# Editing a minibinder against a Bacteroidota sorting domain protein

The target is a secretion system C-terminal sorting domain-containing protein from unclassified Bacteroidota, possibly a single domain of it.

Target sequence: MFFVLFARSRLSYPNPSSGQVTVRYALPEAAHVEMALFDMLGRRMQELASESQSARSHRLTFDTEGLSSGMYFIHMRADDFTATQAVTIVK

Starting binder: SESMAVAYFEDGKKKMVSYWMEGDREKFLIEADGVEKIYDADELSKEQVAHYKKILRKGLKILNQ

The predicted pose of the binder on its target:
Amino acid sequence: MFFVLFARSRLSYPNPSSGQVTVRYALPEAAHVEMALFDMLGRRMQELASESQSARSHRLTFDTEGLSSGMYFIHMRADDFTATQAVTIVK
Amino acid sequence: SESMAVAYFEDGKKKMVSYWMEGDREKFLIEADGVEKIYDADELSKEQVAHYKKILRKGLKILNQ
């Protein structure tokens, strides 16, 4: 059984607003999902999700306006499973 | 930049592998038995790297279904 989290940072183009990060993930079972962005000091920067979600692929995009360039971590908890992934934000 | 994490069962235990690049360096974050540690790929055996990459490839396949 696999819970999968995949994040991709990309520049907005051709209408240059702030950068965006797209997070794709797959839940093998319905679960309550908590997802947040943290900096390298462990500070919670942004809540990304806090809700029950169905057993399927999901996609969410968040804006990086107000975040400095650098490395961050996305932490996800889906019931008893957790996953942490690094994401690099470039401005 | 792209990164990926997969949470999975192995031998009845919950585990997680996360992968990203820092420049030309491959990085792994491994969580097992409540212990979490970051490794450079060259700190892992070739068998360990192959194992984790196999799990990551399975995760990507599921994600692209």

Every structure and binding outcome here is a computed prediction, not a measurement.

## Candidate 1

The binder takes glycine in place of Ala5 and valine in place of Ile55. Ala5, in its first strand, pairs backbones with target Leu5 and packs against target Gln85; Ile55, in its helix, grazes target Phe2.

These edits are predicted to diminish binding greatly, so the starting design remains the baseline. Gly5 keeps the pairing but trades the packing for a backbone hydrogen bond, while Val55 still grazes target Phe2. Glycine may loosen the strand, though neither edit is isolated.

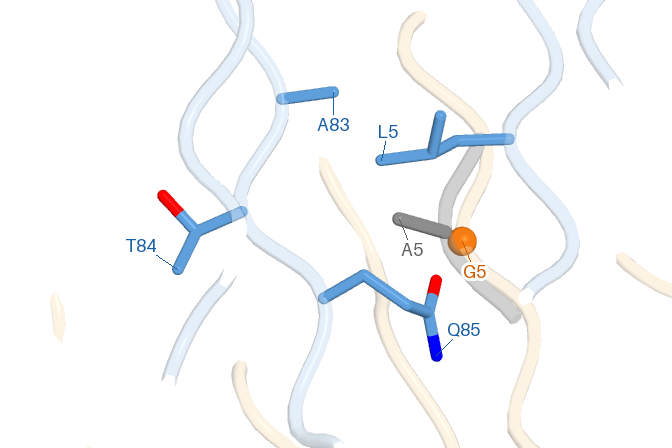
Glycine in place of Ala5 near target Leu5 and Gln85, with the old side chain gray, the new residue orange and target residues blue. Throughout, dashed lines are the polar contacts of just the one model drawn; the text follows the consensus of the predictions, so the two can differ.

## Candidate 2

Isoleucine goes in place of Ser3, and phenylalanine in place of Glu22. Ser3 hydrogen-bonds to target Ala7, Gln85 and Ala86; Glu22, in the second strand, rests against target Met71.

The candidate ranks far lower. Phe22 keeps the Met71 contact, but Ile3 only packs on target Gln85 and Ala86, losing even the backbone pairing with Ala7. A branched side chain probably holds the strands apart.

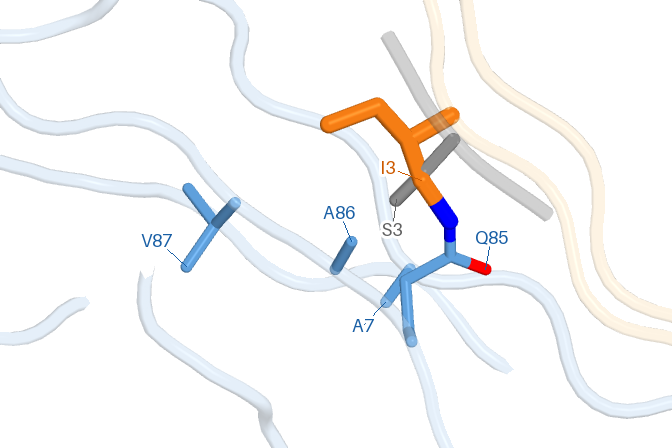
Isoleucine in place of Ser3, with target Ala7, Gln85 and Ala86.

## Candidate 3

This candidate has glycine in place of Ser3 and valine in place of Met4. Ser3 bonds to target Ala7, Gln85 and Ala86, and Met4 packs against target Phe6.

The pair is predicted to improve binding and becomes the baseline. Gly3 keeps only the Ala7 pairing and Val4 leaves Phe6, but the binder's Val4, Ala5 and Ser18 all gain hydrogen bonds to target Gln85. Removing the serine side chain may let Gln85 settle against the binder's backbone.

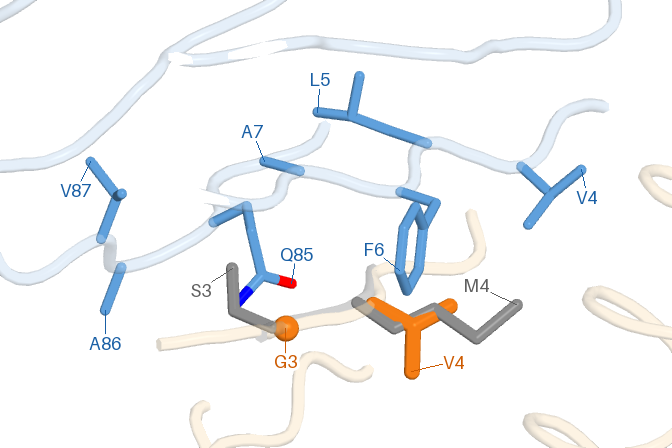
Glycine in place of Ser3 and valine in place of Met4, with target Phe6, Ala7 and Gln85.

## Candidate 4

The third strand takes glutamate in place of Leu29, which packs on target Thr84, and tyrosine in place of Glu31, which hydrogen-bonds to target Thr82.

This is a far poorer predicted binder, with no reliable docking position. Burying a charge where leucine sat could be costly, as could fitting a large ring nearby.

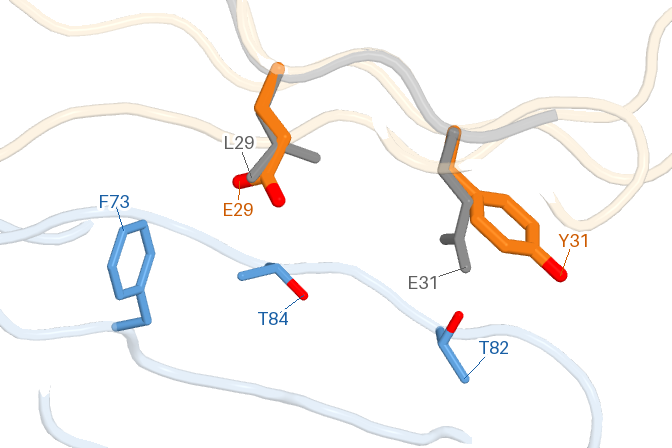
Glutamate in place of Leu29 and tyrosine in place of Glu31, overlaid on the baseline pose beside target Thr82 and Thr84.

## Candidate 5

The edits are leucine in place of Tyr8 and isoleucine in place of Leu63. Tyr8 brushes target Met1 and Phe2. Leu63, near the helix end, lies against target Val4, Phe6, Arg24 and Tyr25.

Together they are predicted to impair binding sharply. Leu8 packs on target Phe2, Ile63 exchanges target Phe6 for Ala26, and binder Ala7 stops packing on target Phe3. This patch may be sensitive to shape as well as hydrophobicity.

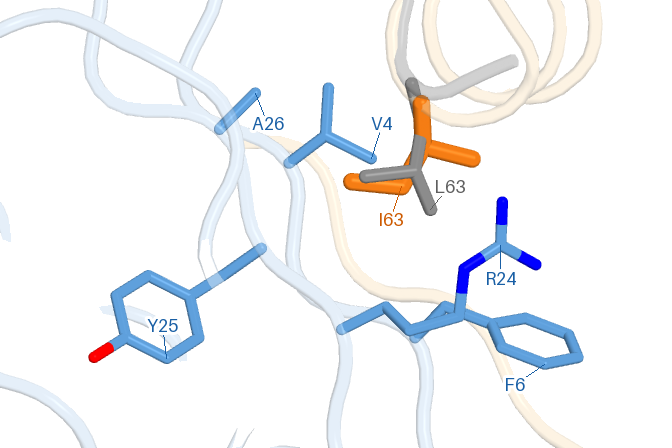
Isoleucine in place of Leu63, with target Val4, Phe6, Arg24, Tyr25 and Ala26.

## Candidate 6

Here glutamate stands in place of Ile38 and leucine in place of Ile55. Ile38, in the fourth strand, packs against target Phe73; Ile55 only skims target Met1.

The candidate ranks lower. Leu55 reaches target Phe2, but Glu38 finds no stable partner and binder Met16 no longer packs on target Thr84. A carboxylate is likely a poor substitute for a hydrocarbon beside an aromatic ring.

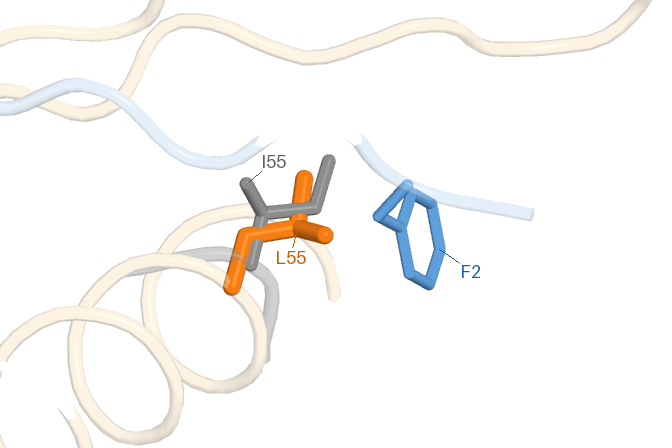
Leucine in place of Ile55, with target Phe2.

## Candidate 7

The binder receives threonine in place of Glu31 and asparagine in place of Asp33. Glu31 hydrogen-bonds to target Thr82, while Asp33 sits in a loop without lasting target contact.

The edits are predicted to boost binding, and both carry forward. Neither new residue steadily touches the target, but binder Glu36 gains a hydrogen bond to target Thr84. Removing two negative charges may ease repulsion around Glu36, an indirect effect that cannot be assigned to either edit.

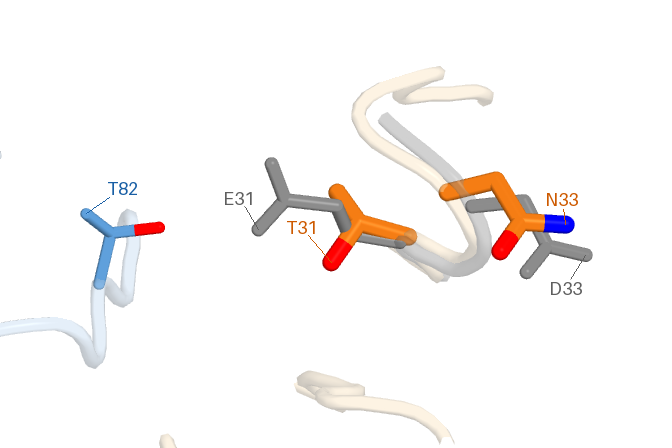
Threonine in place of Glu31 and asparagine in place of Asp33, with target Thr82.

## Candidate 8

The sole edit is serine in place of Gly3, whose backbone pairs with target Ala7.

Restoring serine gives a poorer predicted binder. It bonds to target Gln85 and Ala86 again, but the Ala7 pairing goes, as do the backbone bonds from binder Val4 and Ala5 to Gln85. This isolates glycine's benefit and suggests that even a small side chain here disturbs the neighboring backbone.

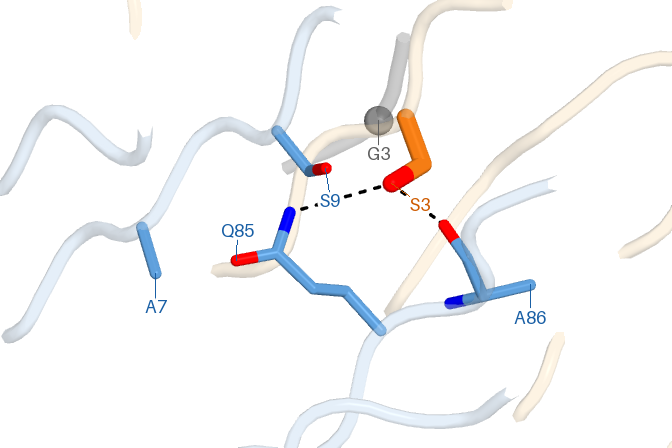
Serine in place of Gly3, with target Ala7, Gln85 and Ala86.

## Candidate 9

The helix takes asparagine in place of Ile55, which skims target Met1, and phenylalanine in place of Leu63, which packs on target Phe6, Arg24 and Tyr25.

This candidate ranks much lower. Asn55 grazes target Phe2, and Phe63 trades target Phe6 for Ala26, as isoleucine did. Binder Ser1 also loses its hydrogen bonds to target Ser9. Leucine may fit this patch best, though a polar residue at 55 could also unsettle the helix.

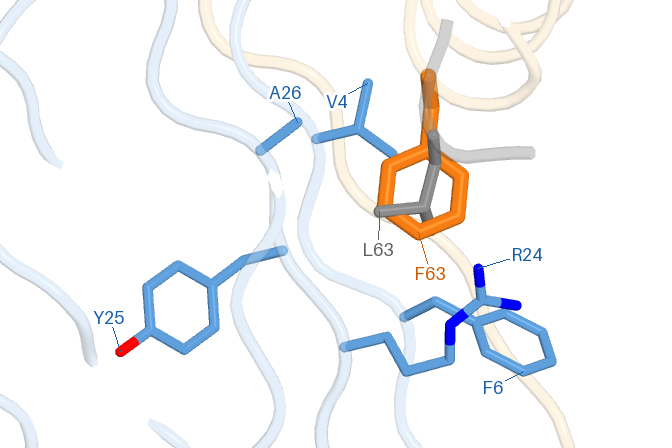
Phenylalanine in place of Leu63, with target Phe6, Arg24, Tyr25 and Ala26.

## Candidate 10

Arginine goes in place of Ala7, and phenylalanine in place of Met16. Ala7 pairs backbones with target Phe2 and Phe3 and nestles against Phe3 and Phe81. Met16 covers target Ala83 and Thr84.

The edits are predicted to impair binding severely, and the complex has no dependable model. A long, charged side chain probably cannot fit alanine's space between aromatic rings, and the rigid Phe16 may add crowding.

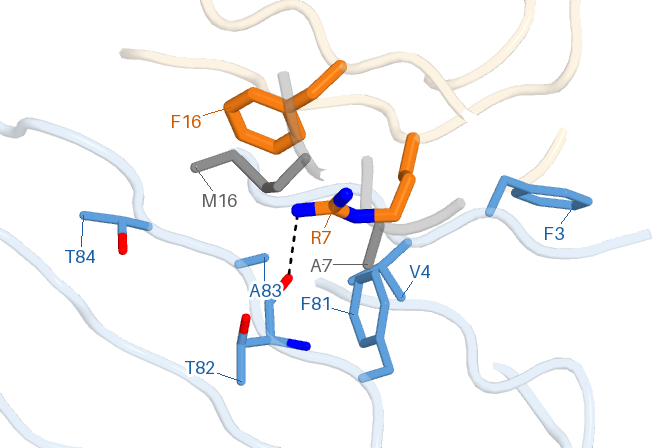
Arginine in place of Ala7 and phenylalanine in place of Met16, with target Phe3, Phe81, Ala83 and Thr84.

## Candidate 11

The first strand has tyrosine in place of Glu2, which lies against target Phe6 and Arg8, and leucine in place of Val6, which touches target Met1 and Val4.

The result is a poorer predicted binder. Both new residues keep those partners, although binder Ser1 loses a backbone bond to target Ser9 and its packing on target Thr88. Losing a negative charge beside Arg8 may matter, but the contacts give no clear explanation.

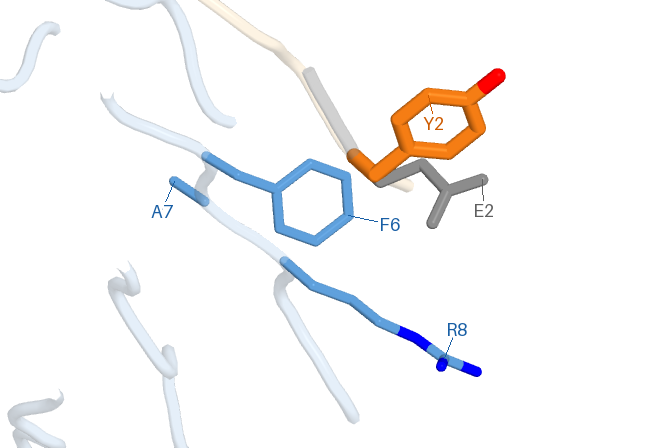
Tyrosine in place of Glu2, with target Phe6 and Arg8.

## Candidate 12

The edits put threonine in place of Ser18 and aspartate in place of Leu60. Ser18 hydrogen-bonds to the backbone of target Thr84; Leu60, in the helix, lightly touches target Val4 and Phe6.

The candidate ranks far lower, and its placement on the target is uncertain. Threonine's extra methyl could crowd the hydrogen bond, or aspartate could disrupt the helix and its nonpolar surroundings.

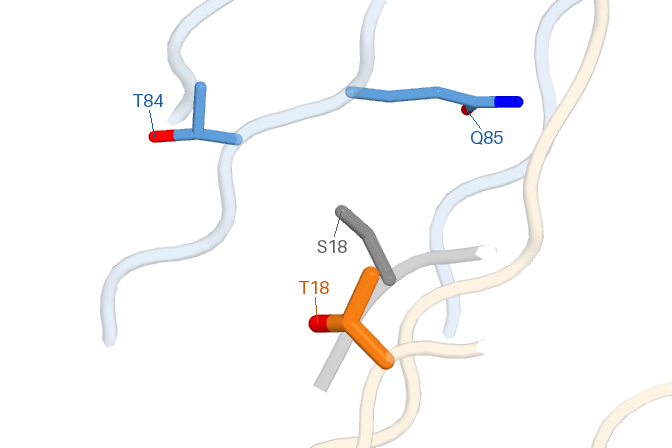
Threonine in place of Ser18, with target Thr84 and Gln85.

## Candidate 13

This candidate has methionine in place of Phe9, a first-strand residue that packs against target Phe81.

The edit is predicted to improve binding and joins the baseline. Met9 packs against the same ring, so the contacts alone do not explain the gain. A flexible hydrophobic chain may fit there more comfortably than a second ring.

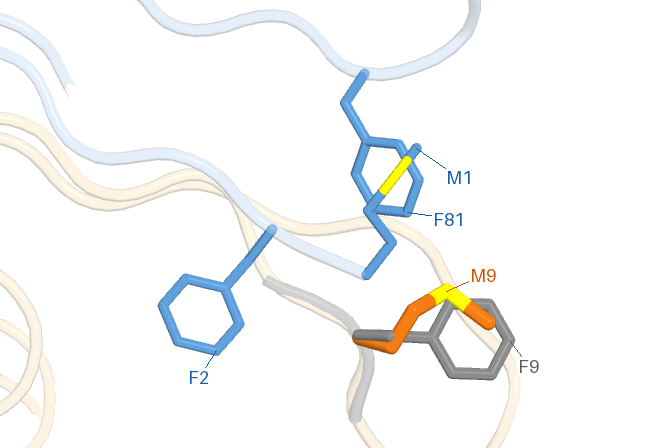
Methionine in place of Phe9, with target Met1, Phe2 and Phe81.

## Candidate 14

The binder takes aspartate in place of Glu22, which rests on target Met71, and tryptophan in place of Glu36, which hydrogen-bonds to target Thr84.

These edits are predicted to diminish binding. Neither replacement holds a target contact, and binder Ala5 and Ser18 lose their packing on target Leu5 and Gln85, respectively. Aspartate is probably too short to reach, while tryptophan cannot accept a hydrogen bond as glutamate does.

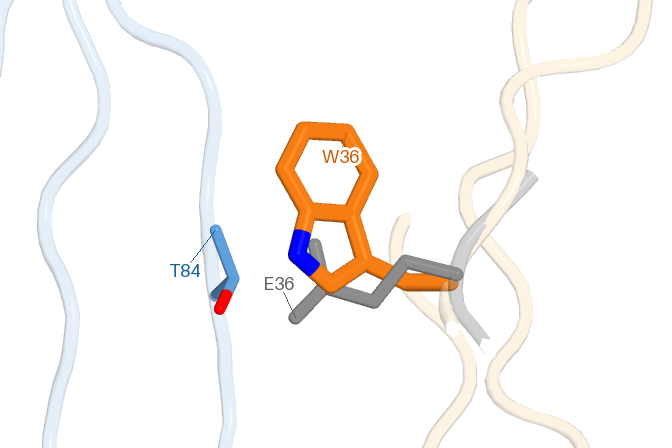
Tryptophan in place of Glu36, with target Thr84.

## Candidate 15

Phenylalanine goes in place of Ala7, and asparagine in place of Tyr19. Ala7 pairs with target Phe3 and packs on Phe3 and Phe81; Tyr19 brushes target Gln85.

This is a much poorer predicted binder, with no well-defined bound position. Since arginine at 7 accompanied a similar result, size is a plausible common cause. Losing Tyr19 might also weaken the binder's own fold.

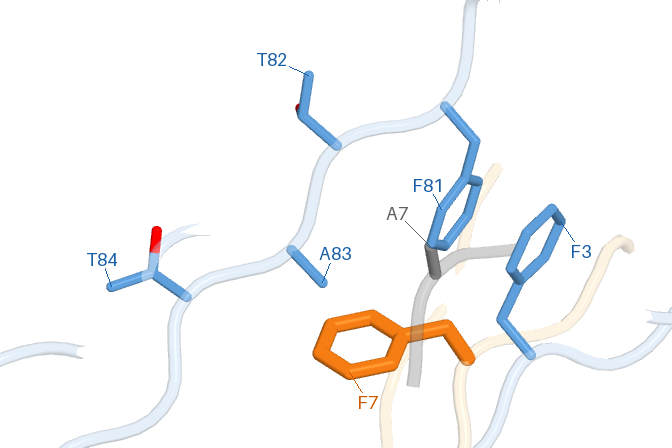
Phenylalanine in place of Ala7, with target Phe3, Phe81 and Ala83.

## Candidate 16

The single edit is serine in place of Ala5, which packs on target Leu5 and makes backbone bonds to target Leu5 and Gln85.

Predicted binding is essentially unchanged, and the baseline keeps alanine. Ser5 retains the backbone bonds and adds hydrogen bonds to target Thr84 and Gln85, but gives up the packing on Leu5. The new bonds may merely offset that loss and the cost of burying a hydroxyl.

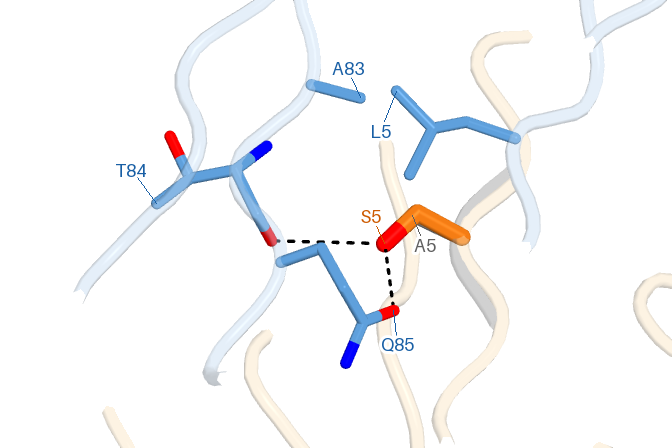
Serine in place of Ala5, with target Leu5, Thr84 and Gln85.

## Candidate 17

The binder has glycine in place of Ala5 and isoleucine in place of Leu60. Ala5 packs on target Leu5 and bonds to it and Gln85; Leu60 grazes target Val4 and Phe6.

The candidate ranks far lower. Gly5 keeps only the backbone bonds, Ile60 has no steady contact, and binder Val6 and Ala7 lose their packing on target Val4 and Phe3. With serine tolerated, position 5 seems to need a small side chain, although glycine never appears alone.

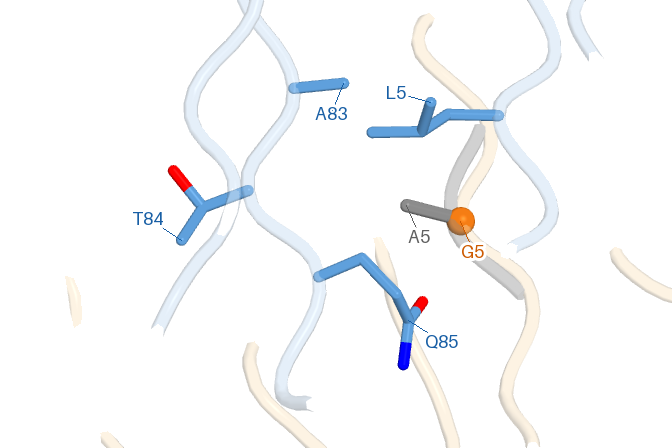
Glycine in place of Ala5, with target Leu5, Thr84 and Gln85.

## Candidate 18

The edits are glutamine in place of Glu2 and lysine in place of Tyr8. In this baseline, Glu2 packs on target Phe6 and Arg8 and forms a salt bridge with Arg8. Tyr8 skims target Met1, Phe2 and Phe81.

The pair is predicted to impair binding heavily. Gln2 only brushes target Phe6 and Ala7, Lys8 grazes target Met1 and Phe81, and binder Ser1 loses some bonding to target Ser9. The missing salt bridge may loosen this end of the strand, though lysine could contribute too.

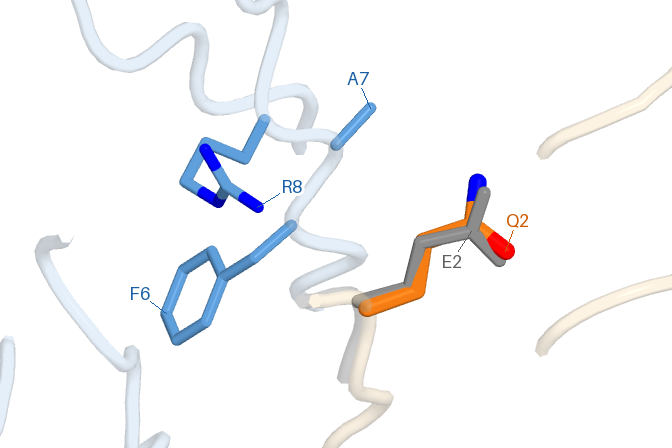
Glutamine in place of Glu2, with target Phe6, Ala7 and Arg8.

## The resulting design

Candidate 13 is the best overall, a far better predicted binder than the start, with a confidently modelled interface. It carries Gly3, Val4, Met9, Thr31 and Asn33.

Final binder: SEGVAVAYMEDGKKKMVSYWMEGDREKFLITANGVEKIYDADELSKEQVAHYKKILRKGLKILNQ

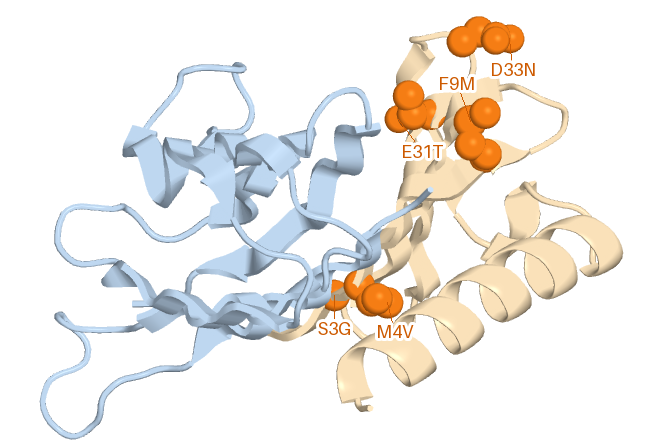
The whole final complex, with the target pale blue, the binder pale orange and side chains that differ from the start as orange spheres.

## What this target wants

The predictions favor a closely paired first strand, with binder positions 1, 3, 5 and 7 bonding to the backbones of target Ser9, Ala7, Leu5 and Phe3. Small residues suit it: glycine at 3, alanine or serine at 5, and alanine at 7. Position 2 appears to prefer glutamate beside target Arg8, and position 9 favors methionine over phenylalanine against target Phe81.

Across the rest of the sheet, the favored design sets hydrophobic Met16, Trp20, Leu29 and Ile38 against target Ala83, Ala86, Thr84 and Phe73, respectively. Binder Ser18 and Glu36 hydrogen-bond to target Thr84, Lys14 pairs with target Asp80, and Glu22 reaches target Met71. From the helix, Leu63 covers target Phe6, Arg24 and Tyr25.

The predictions argue against a side chain at 3, glycine at 5, bulk at 7, reshaping Leu63, and negative charge at 29, 38 or 60. Only the preferences for Gly3 and Met9 and the tolerance of Ser5 rest on single edits; the rest is inferred from paired edits or modelled contacts.